Mutational analysis of a minibinder designed against a Spirochaetales restriction endonuclease

The target is a restriction endonuclease, or possibly one domain of it, from a Spirochaetales bacterium.

Target sequence: MNFKADRFVEELYSAYELFLLKNGKADGSDVFLDKLYPLLVPMARARKEYDKQAYAFDVARLFEEKELVLKNGKRFQFGPSRNINKALRILDSTGREHFLATIRFF

Starting binder sequence: DEDEEELEELLYNGTRLFIRLLKEAPGASRRALRKAVGEVRRFFDRYATDPESRRQAEDFLDFFEEFVEDQ

In silico complex, binder last:
């Protein structure tokens, strides 16, 4: 299956917007990645089984594309966390672990 | 797979429609949210014509109904 970071980031941004609307949060707020996963699942149903491992893989691939810009011109930034219970564990292209807690779009 | 990509695009477009309607609705009333779900349902009724797409659209609408009820 060919992963396309530009498609994934648009879907993730849609999940981010749903979170902001549901929770009354300001545009540009940091949102925990673990809160966005359930909001992605409906869009990802075409991928049959979209579990948290698949999500972590997609986020890891997006992490490698930090200069990607959304169609609306927004950019994104991941935030680390000292509380690993709320962080998503990903592996980069060299096999190194990263703990990403949040994302924001601006 | 072209069918998988078409379904994913359909579900994404339904999500974008829902978000747009929520942003245009005055306040976050349950009535406005239910109306938005109704509009997304009509979108899927028009464009999700094969059995697999229909099944996935119904599962997708269940998500939005739960989203509304959690308000």
């Amino acid at each position: 299956m060919n992963f396309k970071a530009d498609r994934f980031v648009e879907e993730l941004y849609s999940a981010y917007e749903l979170f902001l609307l549901k929770n009354g949060k300001a545009d540009g707020s940091d949102v925990f990645l673990d809160k966005l996963y359930p909001l992605l699942v409906p869009m990802a149903r075409a991928r049959k089984e979209y579990d948290k491992q698949a999500y972590a893989f997609d986020v890891a691939r997006l992490f490698e594309e930090k200069e990607l810009v959304l169609k609306n011109g927004k950019r994104f930034q991941f935030g680390p966390s000292r509380n690993i219970n709320k962080a998503l564990r990903i592996l980069d292209s060299t096999g190194r672990e990263h703990f990403l807690a949040t994302i924001r779009f601006f | 797979d072209e069918d998988e990509e078409e379904l994913e695009e359909l579900l994404y477009n339904g999500t974008r429609l829902f978000i747009r309607l929520l942003k245009e609705a005055p306040g976050a009333s349950r009535r406005a949210l239910r109306k938005a779900v109704g509009e997304v349902r009509r979108f899927f009724d028009r464009y999700a014509t094969d059995p697999e797409s229909r099944r996935q659209a119904e599962d997708f609408l269940d998500f939005f109904e739960e989203f509304v009820e959690d308000q």

All structures and changes in binding described here come from computation, not measurement.

1. E4I and F63V in the binder, compared with the starting design, produce looser predicted binding. In helix 1, Glu4 rests against the target's Ala46, whereas Ile4 finds no stable partner. In helix 3, Phe63 covers the target's Leu39 and Pro42, but the shorter valine reaches only Pro42. Either loss could be responsible, and the starting sequence remains the working design.

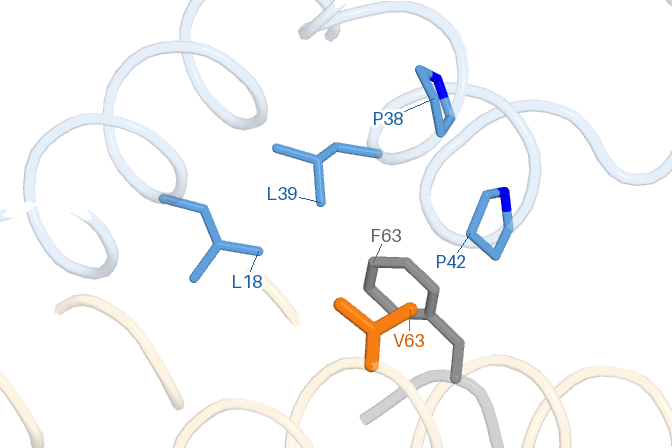
F63V near the target's Leu39 and Pro42, with the old side chain in gray, the new one in orange and target residues in blue. In every panel, a dashed line is a polar contact in that particular model; the description keeps to bonds found in a majority of the models.

2. Once Y12D, T15M and D70Y are introduced, the design is predicted to become a much weaker binder. Tyr12 lies against the target's Glu10 and Glu11, and aspartate replaces that contact with a negative charge near Glu11, which is probably repulsive. Tyr70 only grazes the target's Lys22, with which Asp70 forms a salt bridge. Met15 adds the target's Ser14 and Leu18 to the Met43 contact of Thr15, but any benefit is masked. None of the mutations is kept.

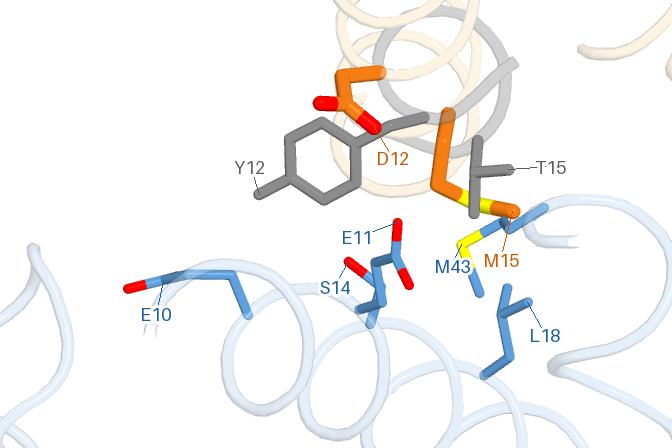
Y12D and T15M with the target's Glu10, Glu11, Ser14, Leu18 and Met43.

3. The Y12L variant's affinity for the target is estimated to be lower than that of the working design. Leucine still touches the target's Glu10 and Glu11, but the binder's neighboring Arg16 gives up its hydrogen bond to Ser14 and moves its salt bridge from Glu17 to Glu10. Tyrosine, which is retained, may both suit this polar surface better and help position Arg16.

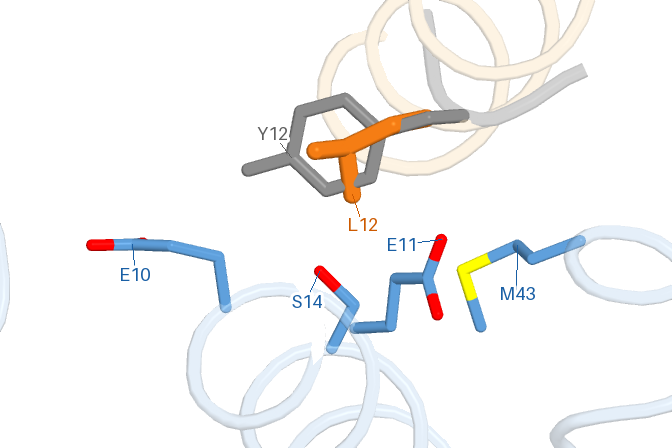
Y12L with the target's Glu10, Glu11, Ser14 and Met43.

4. L11A with Y12W is a probable impairment to binding. Alanine nearly loses the hydrophobic contact that Leu11 makes with the target's Met43. Trp12 leaves Glu10 and spreads over the target's Glu11, Ser14, Leu40 and Met43, while the binder's Leu7 parts from Ala46 and its Arg16 from Glu17. The broader footprint of tryptophan apparently does not offset these losses, and the variant is dropped.

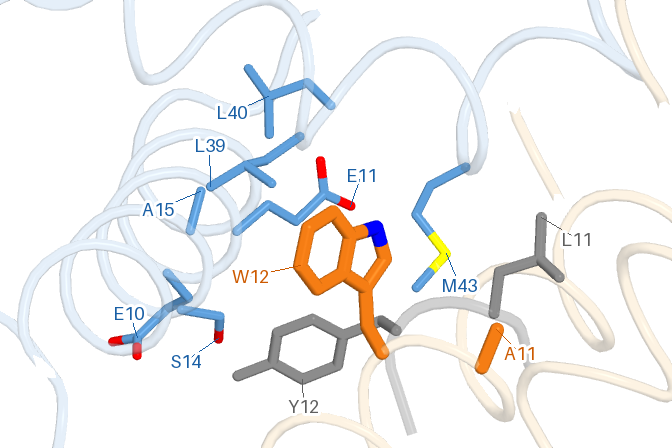
Y12W and L11A with the target's Glu10, Glu11, Ser14, Leu40 and Met43.

5. Where F60L is made, the binder's predicted affinity climbs. Phe60 in helix 3 contacts the target's Pro42 and Met43, and leucine keeps only Met43. Elsewhere, the binder's Tyr12 gains a hydrogen bond to Glu10 and its Gln56 meets Arg47, although the Tyr12 contact with Glu11 and the Leu7 contact with Ala46 disappear. A smaller hydrophobic side chain may let the helices settle more favorably against the target. F60L enters the working design.

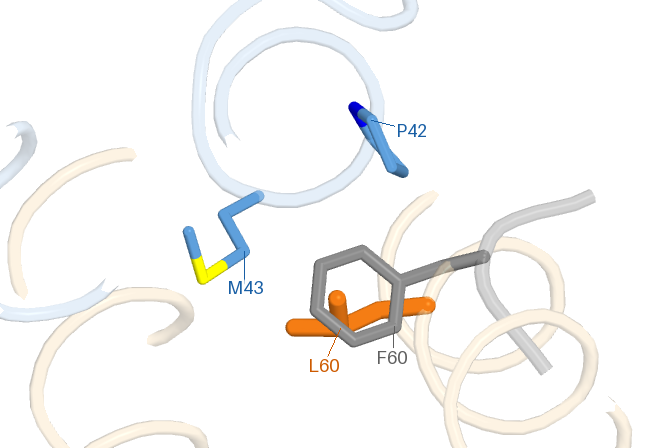
F60L with the target's Pro42 and Met43.

6. R16H, I19M and Q56M together produce far looser modelled binding than the working design. No reliable bound arrangement emerges, so the new contacts are unknown. The mutations replace Arg16, which bonds to the target's Ser14 and Glu17; Ile19, which sits against Ser14, Glu17 and Leu18; and Gln56, which touches Arg47. Histidine is shorter than arginine and mostly uncharged, making loss of the Glu17 salt bridge one plausible cause. All three are rejected.

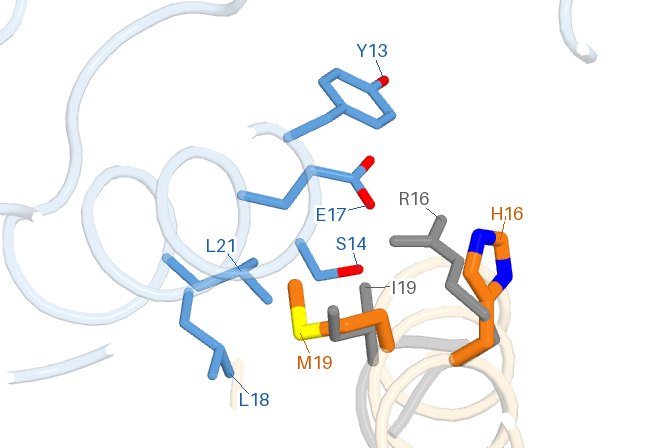
I19M and R16H with the target's Ser14, Glu17, Leu18 and Leu21.

7. With I19F and F63Y introduced, the design is expected to become a much weaker binder, and its placement on the target is again uncertain. Phenylalanine may be too bulky for the space that Ile19 occupies beside the target's Ser14, Glu17 and Leu18. Tyrosine adds a hydroxyl where Phe63 meets the nonpolar Leu39 and Pro42 of the target. The two effects cannot be separated, and neither mutation is kept.

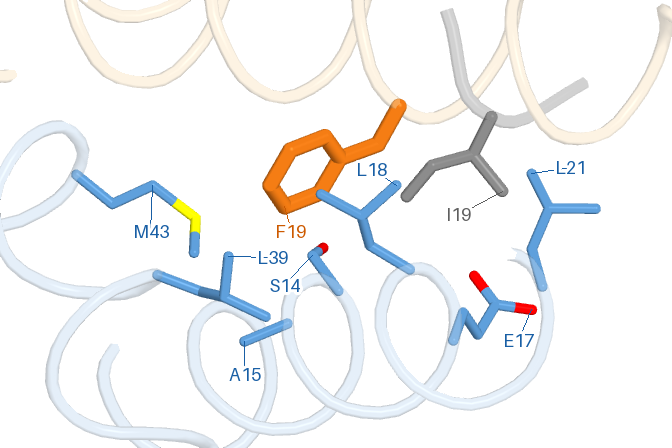
I19F with the target's Ser14, Glu17, Leu18 and Leu21.

8. The affinity of the variant carrying E8Q, E52D and D59Y is estimated to be higher than that of the working design. Glu8 forms a salt bridge with the target's Arg7 but also lies near the like-charged Glu11. Neutral glutamine hydrogen-bonds to Arg7 without that conflict. Tyr59 reaches the target's Pro42 and Ala46, where Asp59 has no lasting contact, and Asp52 loses the marginal contact of Glu52 with Arg47. The binder's Leu11 and Leu60 also regain Met43 and Pro42, respectively. Charge relief and added nonpolar contact could each contribute, and all three mutations are carried forward.

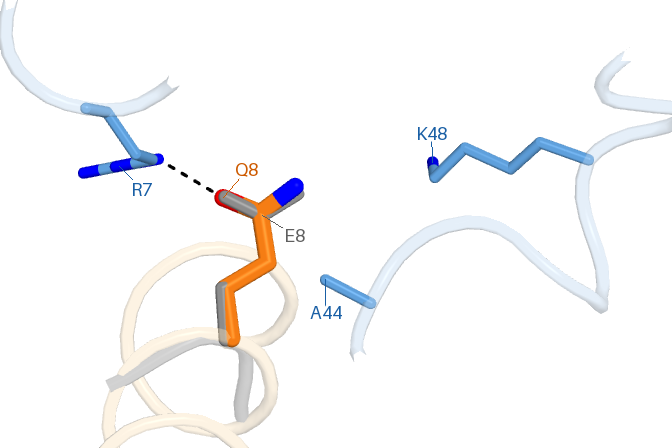
E8Q with the target's Arg7, Ala44 and Lys48.

9. L60F with F63M is a probable large impairment to binding. The restored Phe60 touches the target's Met43 as well as Pro42, but the binder's Leu11 loses Met43. Met63, like the earlier valine, holds Pro42 and misses Leu39. The result is consistent with a preference for leucine at position 60 and phenylalanine at 63, and both stay in place.

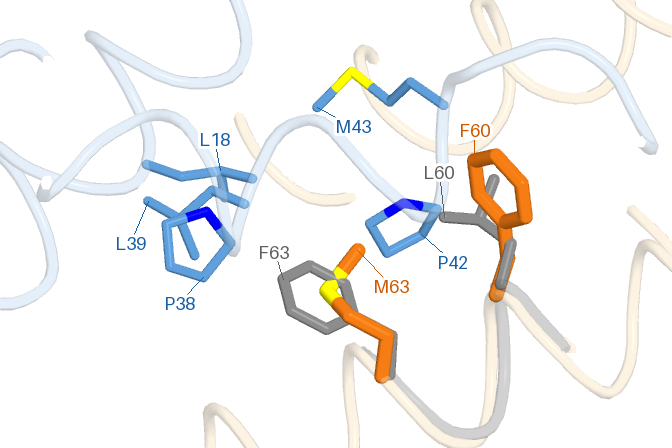
F63M and L60F with the target's Leu39, Pro42 and Met43.

10. Where F67Y is made, the binder's computed affinity is essentially preserved. The helix 3 ring stays against the target's Leu18 and Lys22, and tyrosine adds hydrogen bonding to the backbone there. The cost of taking the hydroxyl out of water may cancel that gain. The working design keeps Phe67.

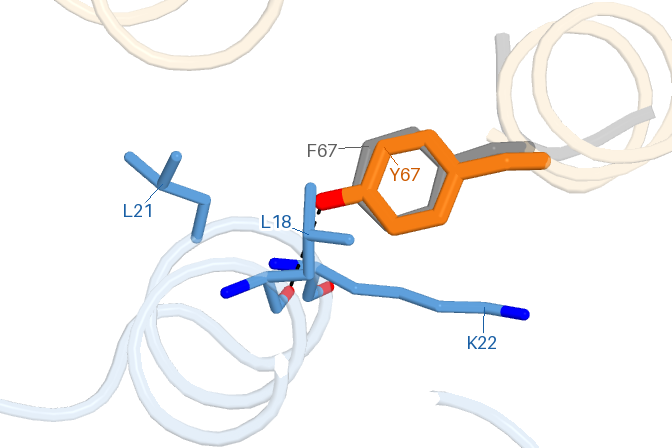
F67Y with the target's Leu18, Leu21 and Lys22.

11. R16Q, S53G and Y59F, compared with the working design, produce much looser predicted binding. Gln16 retains the hydrogen bond to the target's Ser14 but cannot form arginine's salt bridge with Glu17. Phe59 covers the target's Pro42 and Ala46 just as tyrosine does, and position 53 makes no stable contact before or after. The lost salt bridge is the clearest suspect, although glycine could also destabilize helix 3. The variant is discarded.

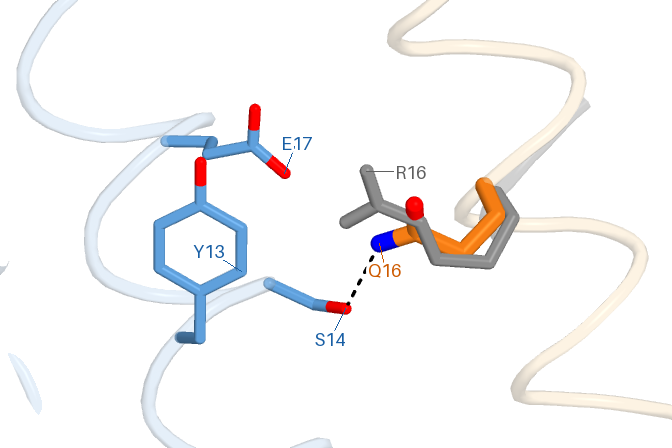
R16Q with the target's Tyr13, Ser14 and Glu17.

12. Once E4T is introduced, the design is predicted to be neither a tighter nor a weaker binder. Glu4, which at this stage forms a salt bridge with the target's Lys48, gives way to a threonine resting on Ala46. The binder's Leu11, Gln56 and Tyr59 lose contact with Met43, Arg47 and Ala46, respectively. These interactions appear to be dispensable or compensated, and Glu4 is retained.

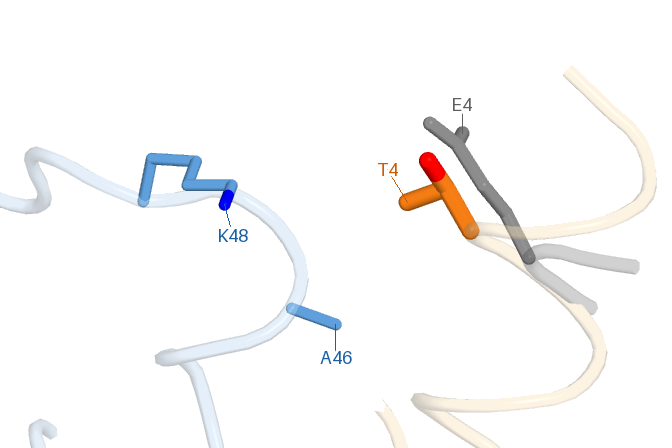
E4T with the target's Ala46 and Lys48.

13. The affinity of the variant with K23F and F63A is estimated to be far lower than that of the working design, and no dependable model of the complex results. Lys23 in helix 1 pairs its charge with the target's Glu17 and lies along Leu21, whereas phenylalanine could offer only the nonpolar contact. Alanine removes the ring that covers the target's Leu39 and Pro42. Either change could undermine the interface, and neither is adopted.

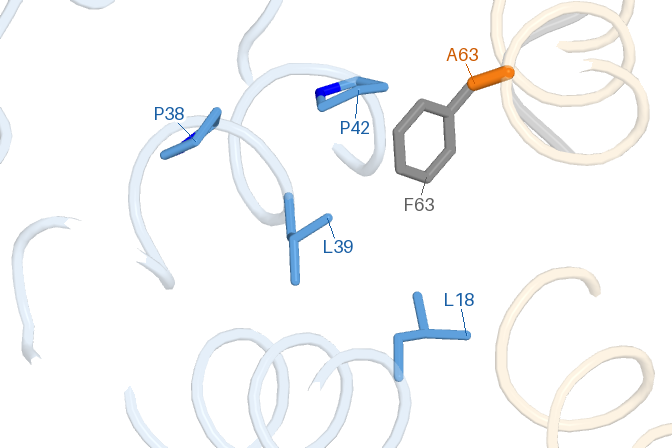
F63A, with the variant laid onto the working design's pose, near the target's Leu39 and Pro42.

14. Y59G with Q71L is a probable improvement in binding. Glycine gives up the contacts of Tyr59 with the target's Pro42 and Ala46 and only brushes Arg45. At the binder's C-terminus, Leu71 settles against the target's Lys22, which glutamine scarcely reaches, presumably using the hydrocarbon part of the lysine. The binder's Leu7 recovers Ala46, while its Leu11 and Gln56 lose Met43 and Arg47. Neither mutation can be credited alone, but a ring at position 59 is evidently not required. Both join the working design.

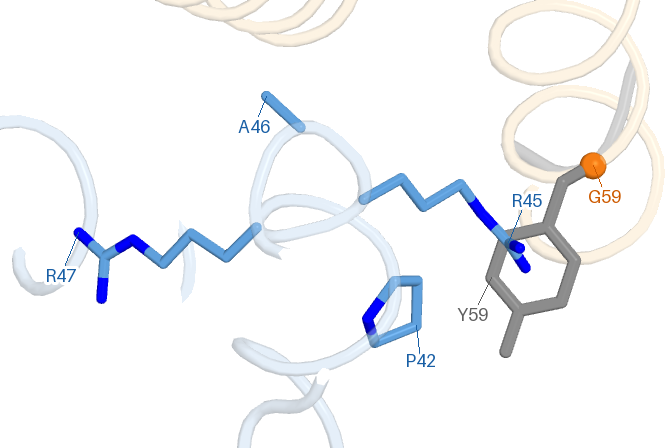
Y59G with the target's Pro42, Arg45, Ala46 and Arg47.

15. Where Q56A is made, predicted affinity holds about level. Gln56 in helix 3 now leans on the target's Arg45, whereas alanine makes only a faint contact with Ala46. Salt bridges appear from the binder's Glu4 and Asp52 to the target's Lys48 and Arg47, respectively, and may compensate. Gln56 is kept.

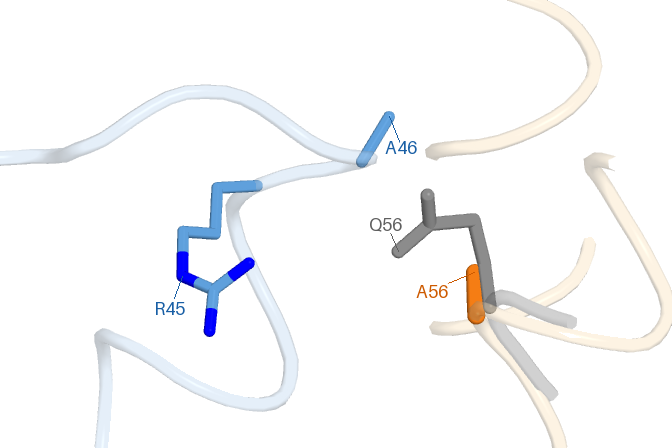
Q56A with the target's Arg45 and Ala46.

16. L60Y, compared with the working design, produces looser modelled binding. Leu60 touches both Pro42 and Met43 of the target. Tyrosine stays on Met43 and hydrogen-bonds to its backbone but leaves Pro42, and the binder's Leu7 loses Ala46. As with phenylalanine, an aromatic ring appears to fit here less well than leucine, and the mutation is rejected.

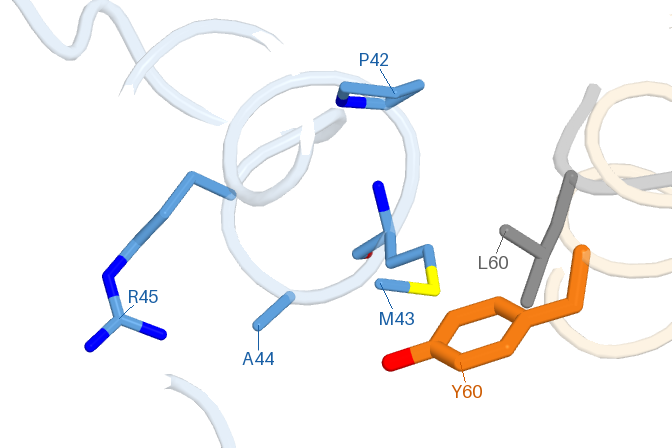
L60Y with the target's Pro42, Met43, Ala44 and Arg45.

The best design overall is variant 14, which differs from the start by E8Q, E52D, D59G, F60L and Q71L. It is predicted to bind far better than the starting design, and its interface is modelled with confidence.

Final binder sequence: DEDEEELQELLYNGTRLFIRLLKEAPGASRRALRKAVGEVRRFFDRYATDPDSRRQAEGLLDFFEEFVEDL

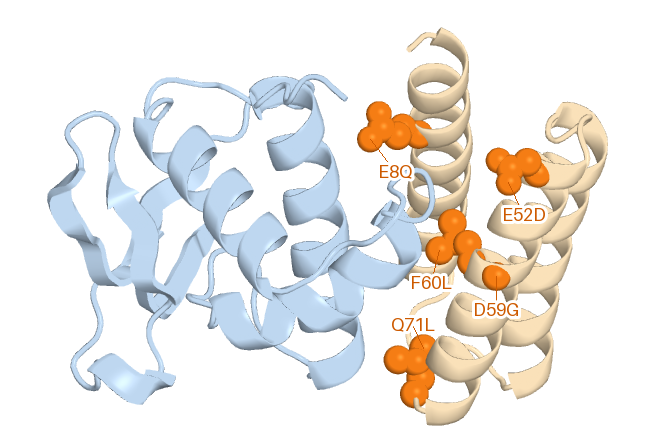
The final complex, with the target in pale blue, the binder in pale orange and side chains that differ from the start as orange spheres.

The predictions favor a binder whose helices 1 and 3 cover the target's nonpolar Leu18, Leu21, Leu39, Pro42 and Met43. The clearest preference is for leucine over an aromatic residue at binder position 60. Phe63 and Ile19 also appear worth keeping, since every variant replacing either fares worse, although always alongside other mutations. Phenylalanine and tyrosine serve about equally at position 67, and positions 4 and 56 tolerate smaller side chains.

Around this patch, the predictions favor matched polar groups: the binder's Arg16 and Lys23 against the target's Glu17, Tyr12 against Glu10, and Asp70 against Lys22. Neutral Gln8 beside the target's Arg7 and hydrophobic Leu71 beside Lys22 each belong to an improved variant, though neither is tested alone. The models argue against placing negative charge near the target's Glu11, removing the positive charges that face Glu17, or enlarging a side chain merely to add contacts.